Substitutions in a minibinder against acetyl esterase

Target, acetyl esterase: MLHKVFKLRELFPELAKESLESLSEARRKHIESVGKANECWAAYREPTLTAYCPDVSPEIDKTSKRISILICPGGSYEFCSFREAEPIALAFNALGYNAFVLNYSVAPVRYPQALLEVSASMALIRNKAEIFHADPQKIAVCGFSAGGHLAASLGVFWNEEFISDTLGIEKCSNKPNAMILGYPVITSGEYTHQGSMNCLLGKNAPKELVEKMSLELQVSENTPPAFIWHTFEDDCVPCENALLFANALRKKNIPFELHIFQNGGHGLSLCNKVTSKFDEQNIPHVSNWFQLCHEWLEVLFNS

Starting binder: MSEEARRKARELAEEIKKEDPDAEVEVYEDKRGVYVDAVSGPWTTKDGRKARDAIYVQYNPKGRQVSSSFDPADVD

Predicted starting complex, target first:
């Protein structure tokens, strides 16, 4: 397996660097506590892209290039969750796909930094597709919760002029070919996850910026197809987020598949023992989302 | 709205005020829950600027904490 960590600021020097010295002692302690409690990347680590790319064997058909999945973990724009990172990458590897985990910038780093980082990551994967044995036209962005908001942000904003201008990338190189959204934050309206919006935008964000972060309002004819799943019982991110986005996609005639399962709380990940901290996160019926997603990707990319 | 949700919000608001008597604390509710929204400080950064901390917590109608943030507020 090619398992490599790319330091995004080294490859894209235009990416900003946040200083910890501007934080209160109380805020610093909180960030450290969140990092320790989740055993995951803290907000002050540099942004990284970790490749999980299976080996190539002459015993296997070499004419086929792989589907690739760019994974944005959840964590309220406050941290990047391990439960929605490496376990997801390894599950996609078992299907014969490349996987890439983005440890993106979070609070107190604000919009648009994470969007620039997922854009840079998409461009990196596409431009180095030969190294990964990847098809550069078969790259999905995948995200969970707040990472779903980031993945969907790439989907609706990939062609924003400031992104290519800032990163010095070819304009279409950051375009995702598909979105995979698990219990995503989407809206900044009535059904928002306000903690994620606060972390992304800060307390006093302009109304126009808050409305821009309502991604159901940003769908266009340039938005890629989506696979979306959620649960009715999600009491952290209401399933209206998924419903609003699906309705917006339908109105723009963008293909999508939507699954609203009845049972399960927020943050189920694979919904199985591999990603469960508590027994209630192991829900066999809901875990079928991964097989449905696999089948959807095969139809989308190999039909 | 459950009494548990209102009780937890009031207890958190009182705790914030106890830790910082100058904190600006608001408790409010809507159909999605009860909220504590606070600004504490100011404190002085190492480079001499003034900053505040923003605290946000949402309890759903049953009293479960479903959203939070603890961020730097505006820096003057």
């Amino acid at each position: 397996m090619l398992h490599k960590v790319f330091k995004l600021r080294e490859l894209f020097p235009e990416l900003a660097k946040e200083s910890l010295e501007s934080l209160s002692e109380a805020r610093r302690k909180h960030i450290e506590s969140v990092g320790k409690a989740n055993e995951c990347w803290a907000a002050y680590r540099e942004p990284t892209l970790t490749a999980y790319c299976p080996d190539v064997s002459p015993e296997i058909d070499k004419t086929s290039k792989r589907i690739s999945i760019l994974i944005c973990p959840g964590g309220s724009y406050e941290f990047c969750s391990f439960r929605e990172a490496e376990p997801i990458a390894l599950a996609f590897n078992a299907l014969g796909y490349n996987a890439f985990v983005l440890n993106y910038s979070v609070a107190p780093v604000r919009y648009p930094q994470a969007l620039l980082e997922v854009s840079a990551s998409m461009a990196l994967i596409r431009n180095k597709a030969e190294i990964f044995h990847a098809d550069p036209q078969k790259i999905a962005v995948c995200g969970f919760s707040a990472g779903g908001h980031l993945a969907a942000s790439l989907g609706v904003f990939w062609n924003e002029e400031f992104i290519s201008d800032t990163l010095g990338i070819e304009k279409c190189s950051n375009k995702p070919n598909a979105m995979i959204l698990g219990y995503p934050v989407i809206t900044s309206g009535e059904y928002t996850h306000q903690g994620s919006m606060n972390c992304l935008l800060g307390k006093n964000a302009p109304k126009e910026l808050v409305e821009k972060m309502s991604l159901e309002l940003q769908v266009s004819e340039n938005t890629p197809p989506a696979f979306i799943w959620h649960t009715f019982e999600d009491d952290c991110v209401p399933c209206e987020n998924a419903l609003l986005f699906a309705n917006a996609l339908r109105k723009k005639n963008i293909p999508f598949e939507l699954h609203i399962f009845q049972n399960g709380g927020h943050g189920l990940s694979l919904c199985n023992k591999v990603t469960s901290k508590f027994d209630e996160q192991n829900i066999p019926h809901v875990s079928n989302w991964f097989q449905l997603c696999h089948e959807w990707l095969e139809v989308l990319f190999n039909s | 709205m459950s009494e548990e949700a209102r009780r937890k919000a009031r207890e958190l608001a009182e705790e914030i005020k106890k830790e910082d008597p100058d904190a600006e604390v608001e408790v409010y509710e809507d159909k999605r829950g009860v909220y504590v929204d606070a600004v504490s400080g100011p404190w002085t950064t190492k480079d001499g600027r003034k900053a505040r901390d923003a605290i946000y917590v949402q309890y759903n109608p049953k009293g479960r904490q479903v959203s939070s943030s603890f961020d730097p507020a505006d820096v003057d």

All structures and binding outcomes described here were predicted by computer, and none was measured in a laboratory.

Step 1. R32L, in a binder loop, lowered predicted affinity. The arginine had hydrogen-bonded to the backbone of target E190 and T192 and rested against P238, whereas leucine only grazed E190. A leucine side chain cannot donate hydrogen bonds, which probably explained the loss.

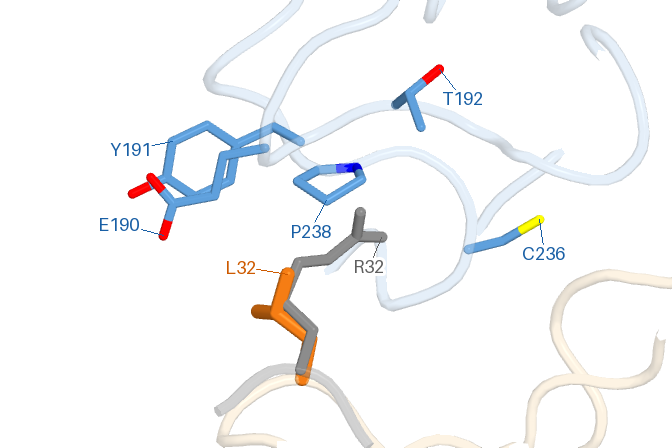
R32L near target E190, T192 and P238, with the old side chain in gray, the new one in orange and target residues in blue. These views use one predicted model apiece and draw its polar contacts as dashes; the discussion ignores those that don't recur across predictions.

Step 2. With V66L, on strand 5, the design was expected to be a weaker binder. Leucine still lay against target D235 and C236, but valine's backbone hydrogen bond to H193 disappeared, as did the bond from binder S69 to target N198. The compact, beta-branched valine may have held the strand in better alignment.

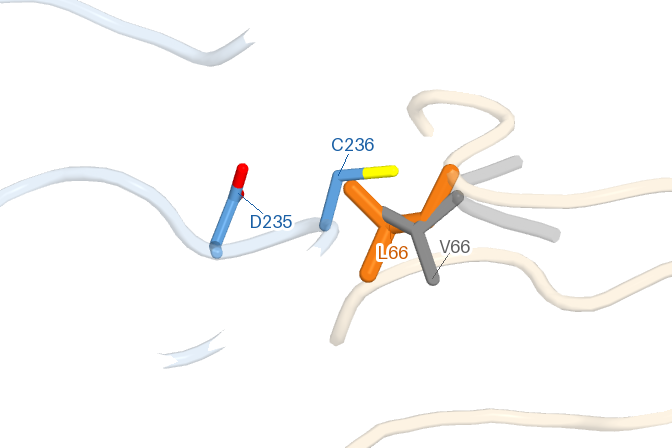
V66L beside target D235 and C236.

Step 3. W43Y+R64N+Q65I+S67D, spanning strand 3, a loop and strand 5, made predicted affinity fall sharply. Binder Y43 kept only a faint contact with target S24, and N64 lost arginine's salt bridge to target D235. Position 65 had no lasting contact before or after, while binder D67 hydrogen-bonded to target H193 and the backbone of Q194 and G195. No single substitution could be blamed.

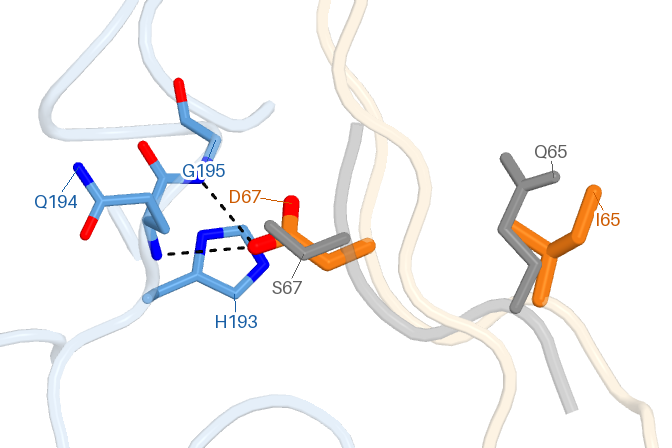
S67D and Q65I with target H193, Q194 and G195.

Step 4. Predicted affinity fell with V66N. Asparagine formed a hydrogen bond to target D235, but the backbone bond to H193 was lost. The binder also shifted, and its R32 let go of the target backbone at E190 and T192. The new polar contacts apparently did not repay that disruption.

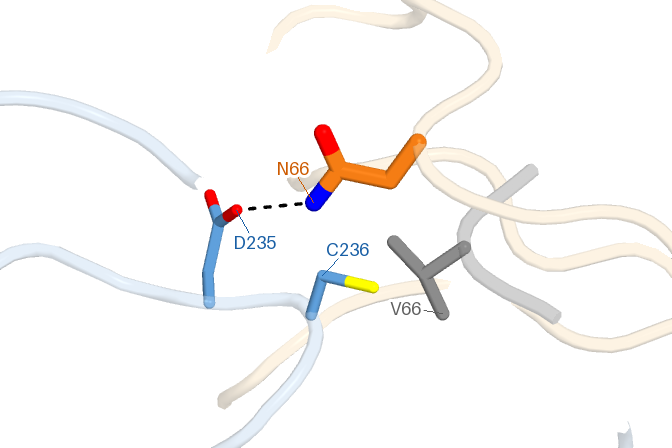
V66N beside target D235 and C236.

Step 5. K31Y+R32S+R49L+F70N was expected to be a much weaker binder, and it could not be placed reliably on the target. In the parent sequence, loop residues K31 and R32 had both engaged target E190, R49 on strand 4 had brushed target S22, and F70 on strand 5 had covered the target's helical A26, R27 and H30. Removing several anchors together was a plausible cause.

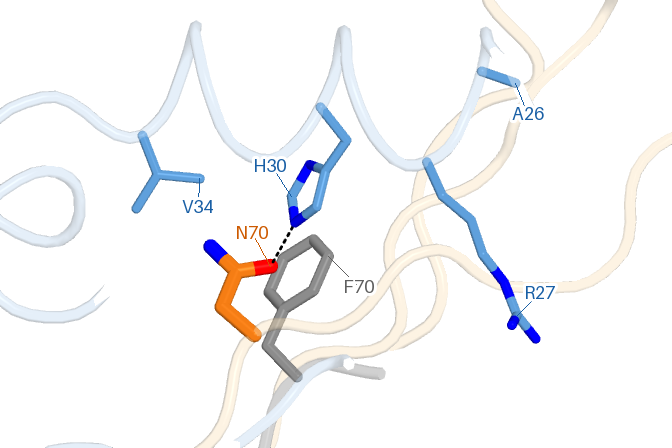
F70N with target A26, R27, H30 and V34.

Step 6. D37F, on strand 2, caused a large drop in predicted affinity and left the binding position uncertain. Aspartate had formed a salt bridge with target K203. A bulky, uncharged ring cannot replace that pairing, so the charge or the small size likely mattered.

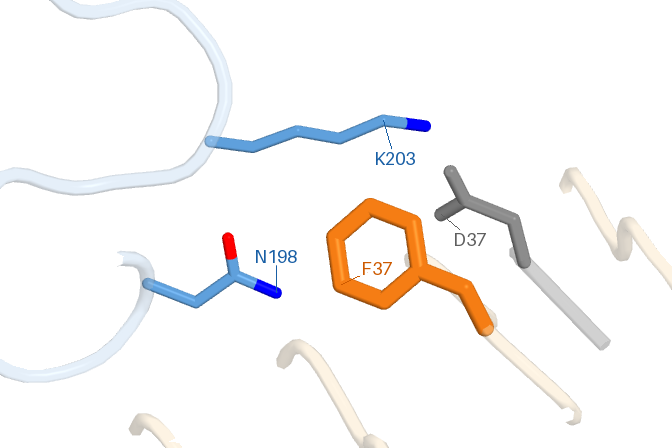
D37F near target N198 and K203.

Step 7. Predicted affinity fell steeply with D71T+D74L, both on strand 5. Binder D71 had formed salt bridges with target R27 and R110, while threonine only skimmed N198 and K203. Binder L74 found no stable partner, and W43 and T45 lost their packing against target S22, L23 and S24. Either substitution could have been responsible.

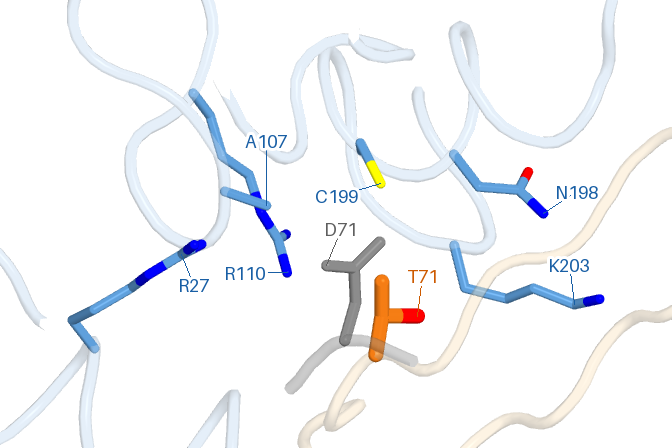
D71T among target R27, R110, N198 and K203.

Step 8. D74L alone was expected to give a far weaker binder, with no dependable bound arrangement. Aspartate had made only glancing contact with target N204, so the contacts did not explain the size of the effect. Because D74L was so damaging by itself here, step 7 said little about D71T.

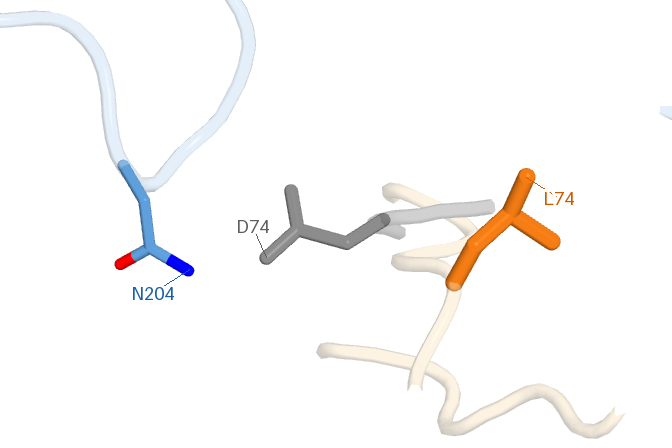
D74L near target N204.

Step 9. D74E left predicted affinity essentially unchanged and was not kept. Glutamate made no lasting target contact. Compared with leucine, it suggested that this parent sequence preferred an acidic or polar residue here, even without a direct partner.

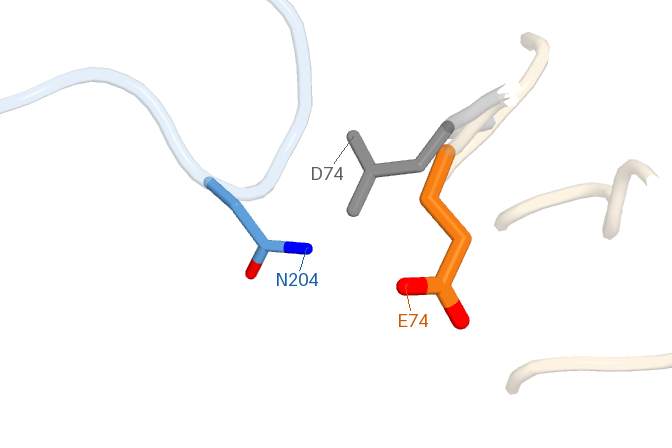
D74E near target N204.

Step 10. W43Y, on strand 3, was expected to bind about as well as the parent sequence, which remained the starting design. Tryptophan had spread across target S22, L23 and S24, while tyrosine touched S24 alone and hydrogen-bonded to it. That bond may have offset the smaller ring.

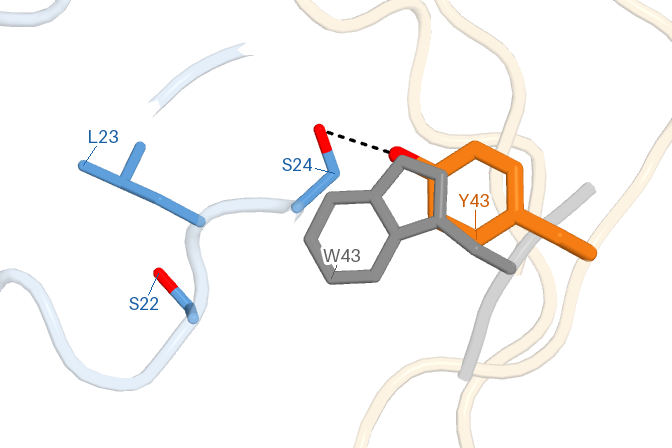
W43Y beside target S22, L23 and S24.

Step 11. Y56F, on strand 4, raised predicted affinity and entered the parent sequence. Both rings lay against target Q194, and no new contact explained the gain. Possibly the tyrosine hydroxyl had been giving up water without finding a good partner in return.

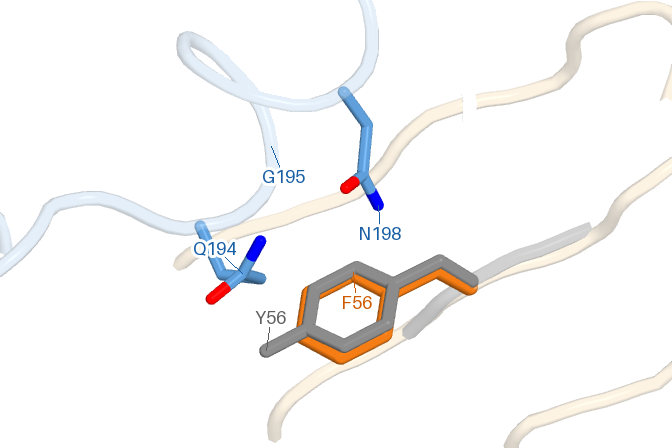
Y56F with target Q194, G195 and N198.

Step 12. V66Y+S67F, on strand 5, sent predicted affinity far below that of the new parent sequence, and no trustworthy placement emerged. Valine and serine had fitted against target H193, G195, D235 and C236. Two aromatic rings were probably too much for that space.

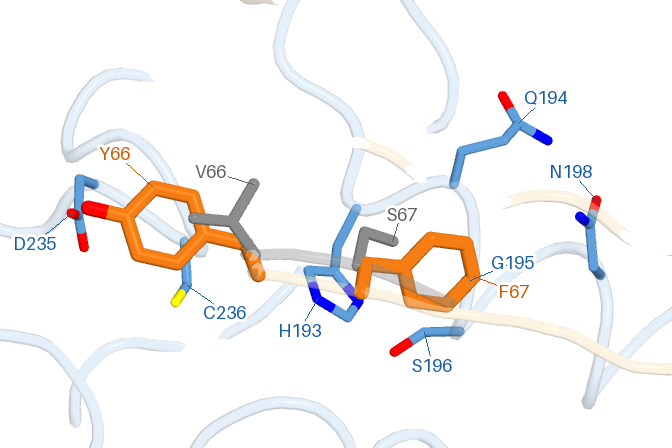
V66Y+S67F laid onto the earlier design's pose, near target H193, G195, D235 and C236.

Step 13. S67Y+D71V, on the same strand, was expected to be a much weaker binder. Tyrosine touched target S76, H193 and G195 but lacked serine's hydrogen bond to the G195 backbone. Valine traded aspartate's salt bridge to target R110 and hydrogen bond to C199 for packing against E78, A107 and C199. The binder moved, and its V66 lost its target contacts.

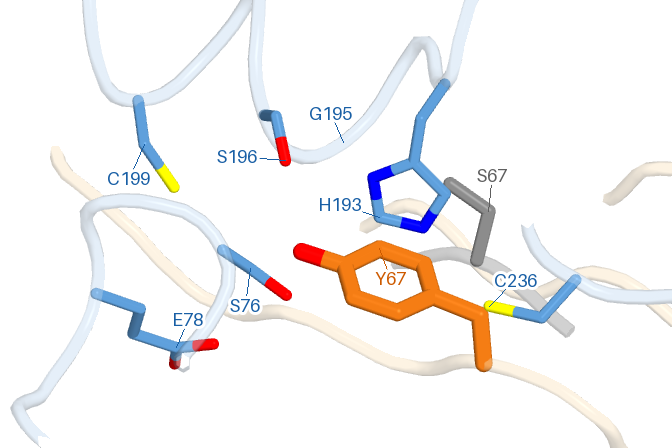
S67Y, in the S67Y+D71V variant, among target S76, E78, H193 and G195.

Step 14. S67Y by itself also cut predicted affinity heavily, leaving no well-defined complex. Together with steps 12 and 13, this suggested that the site beside target H193 and G195 needed a short hydrogen-bonding side chain and had little room for a ring.

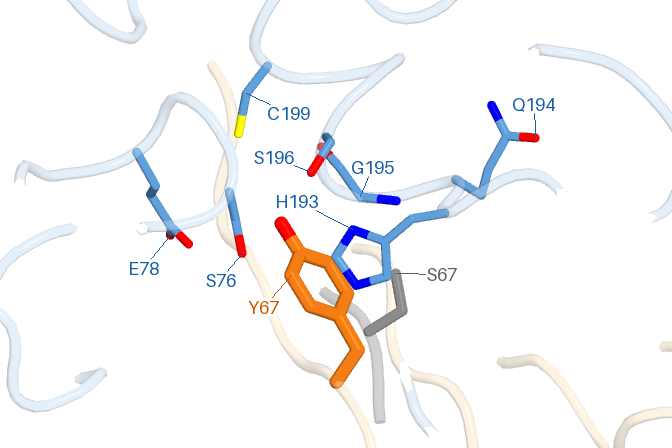
S67Y with target H193, Q194, G195 and C199.

Step 15. Predicted affinity rose with S67D+D71T, and both substitutions were carried forward. Where serine had hydrogen-bonded only to the target's G195 backbone, aspartate also bonded to H193 and the Q194 backbone. A carboxylate suits the exposed amide groups at the start of a helix, a plausible source of the gain. Binder T71 held target R110 through a hydrogen bond in place of the salt bridge. Neither substitution was tested alone, and each had earlier appeared in an unfavorable combination.

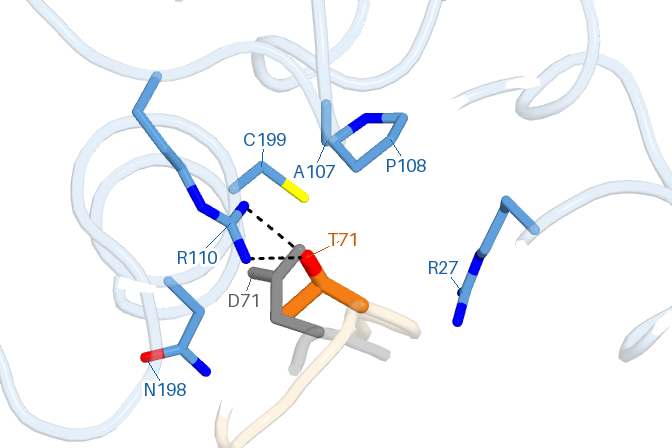
D71T near target R27, P108, R110 and C199.

Step 16. S2R+T44E+A73Y+D74L was expected to be a stronger binder and was kept. Binder positions 2, in a loop, and 44, on strand 3, had no persistent target contact before or after. On strand 5, two previously unengaged positions found partners: Y73 lay against target K203, and L74 against target L23. This added packing may have helped, though the credit could not be divided. D74L had been very costly in step 8, so its effect may have depended on the surrounding sequence.

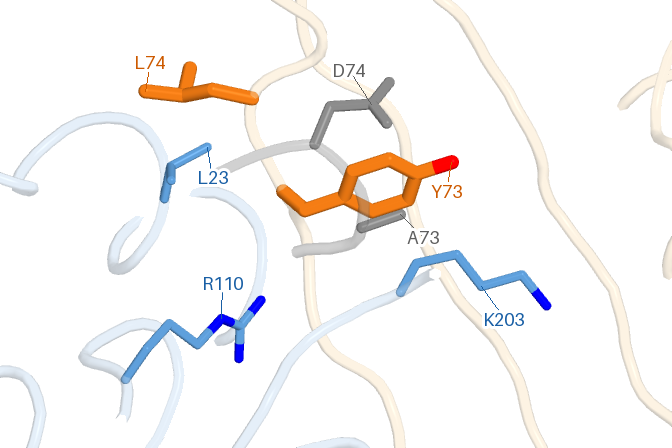
A73Y and D74L with target L23, R110 and K203, the old binder laid onto the new pose.

The best design carried S2R+T44E+Y56F+S67D+D71T+A73Y+D74L. Its predicted affinity was far above that of the start, and its interface was modelled with confidence.

Final binder: MREEARRKARELAEEIKKEDPDAEVEVYEDKRGVYVDAVSGPWETKDGRKARDAIFVQYNPKGRQVDSSFTPYLVD

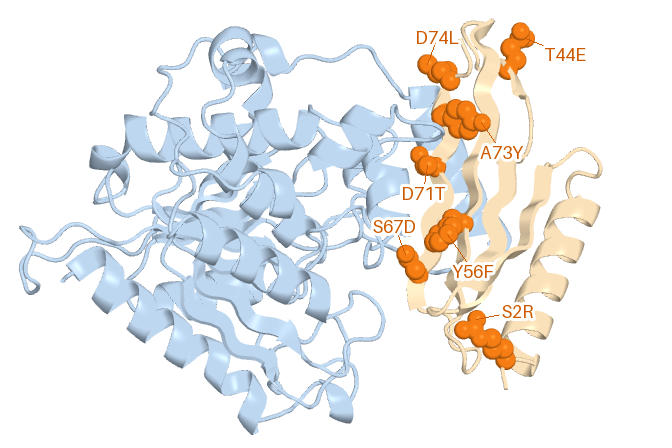
The whole final complex, with the target in pale blue, the binder in pale orange and side chains that differ from the start as orange spheres.

Overall, the predictions favored a binder whose strand 5 fitted closely along the target. That meant a compact valine at 66 against target D235 and C236, and a short hydrogen-bond acceptor at 67 for target H193, Q194 and G195. The best design also kept F70 on the target helix at R27 and H30, and a small polar residue at 71 for target R110. Away from that strand, the predictions favored arginine at 32 for the target backbone at E190 and T192, aspartate at 37 for target K203, and phenylalanine over tyrosine at 56 beside target Q194. Position 43 accepted tryptophan or tyrosine, while Y73 and L74 were supported only as part of the final combination.

The changes to avoid, by these predictions, were aromatic rings at binder position 67, leucine or asparagine at 66, hydrophobic replacements for R32 or D37, and D74L alone in the starting sequence.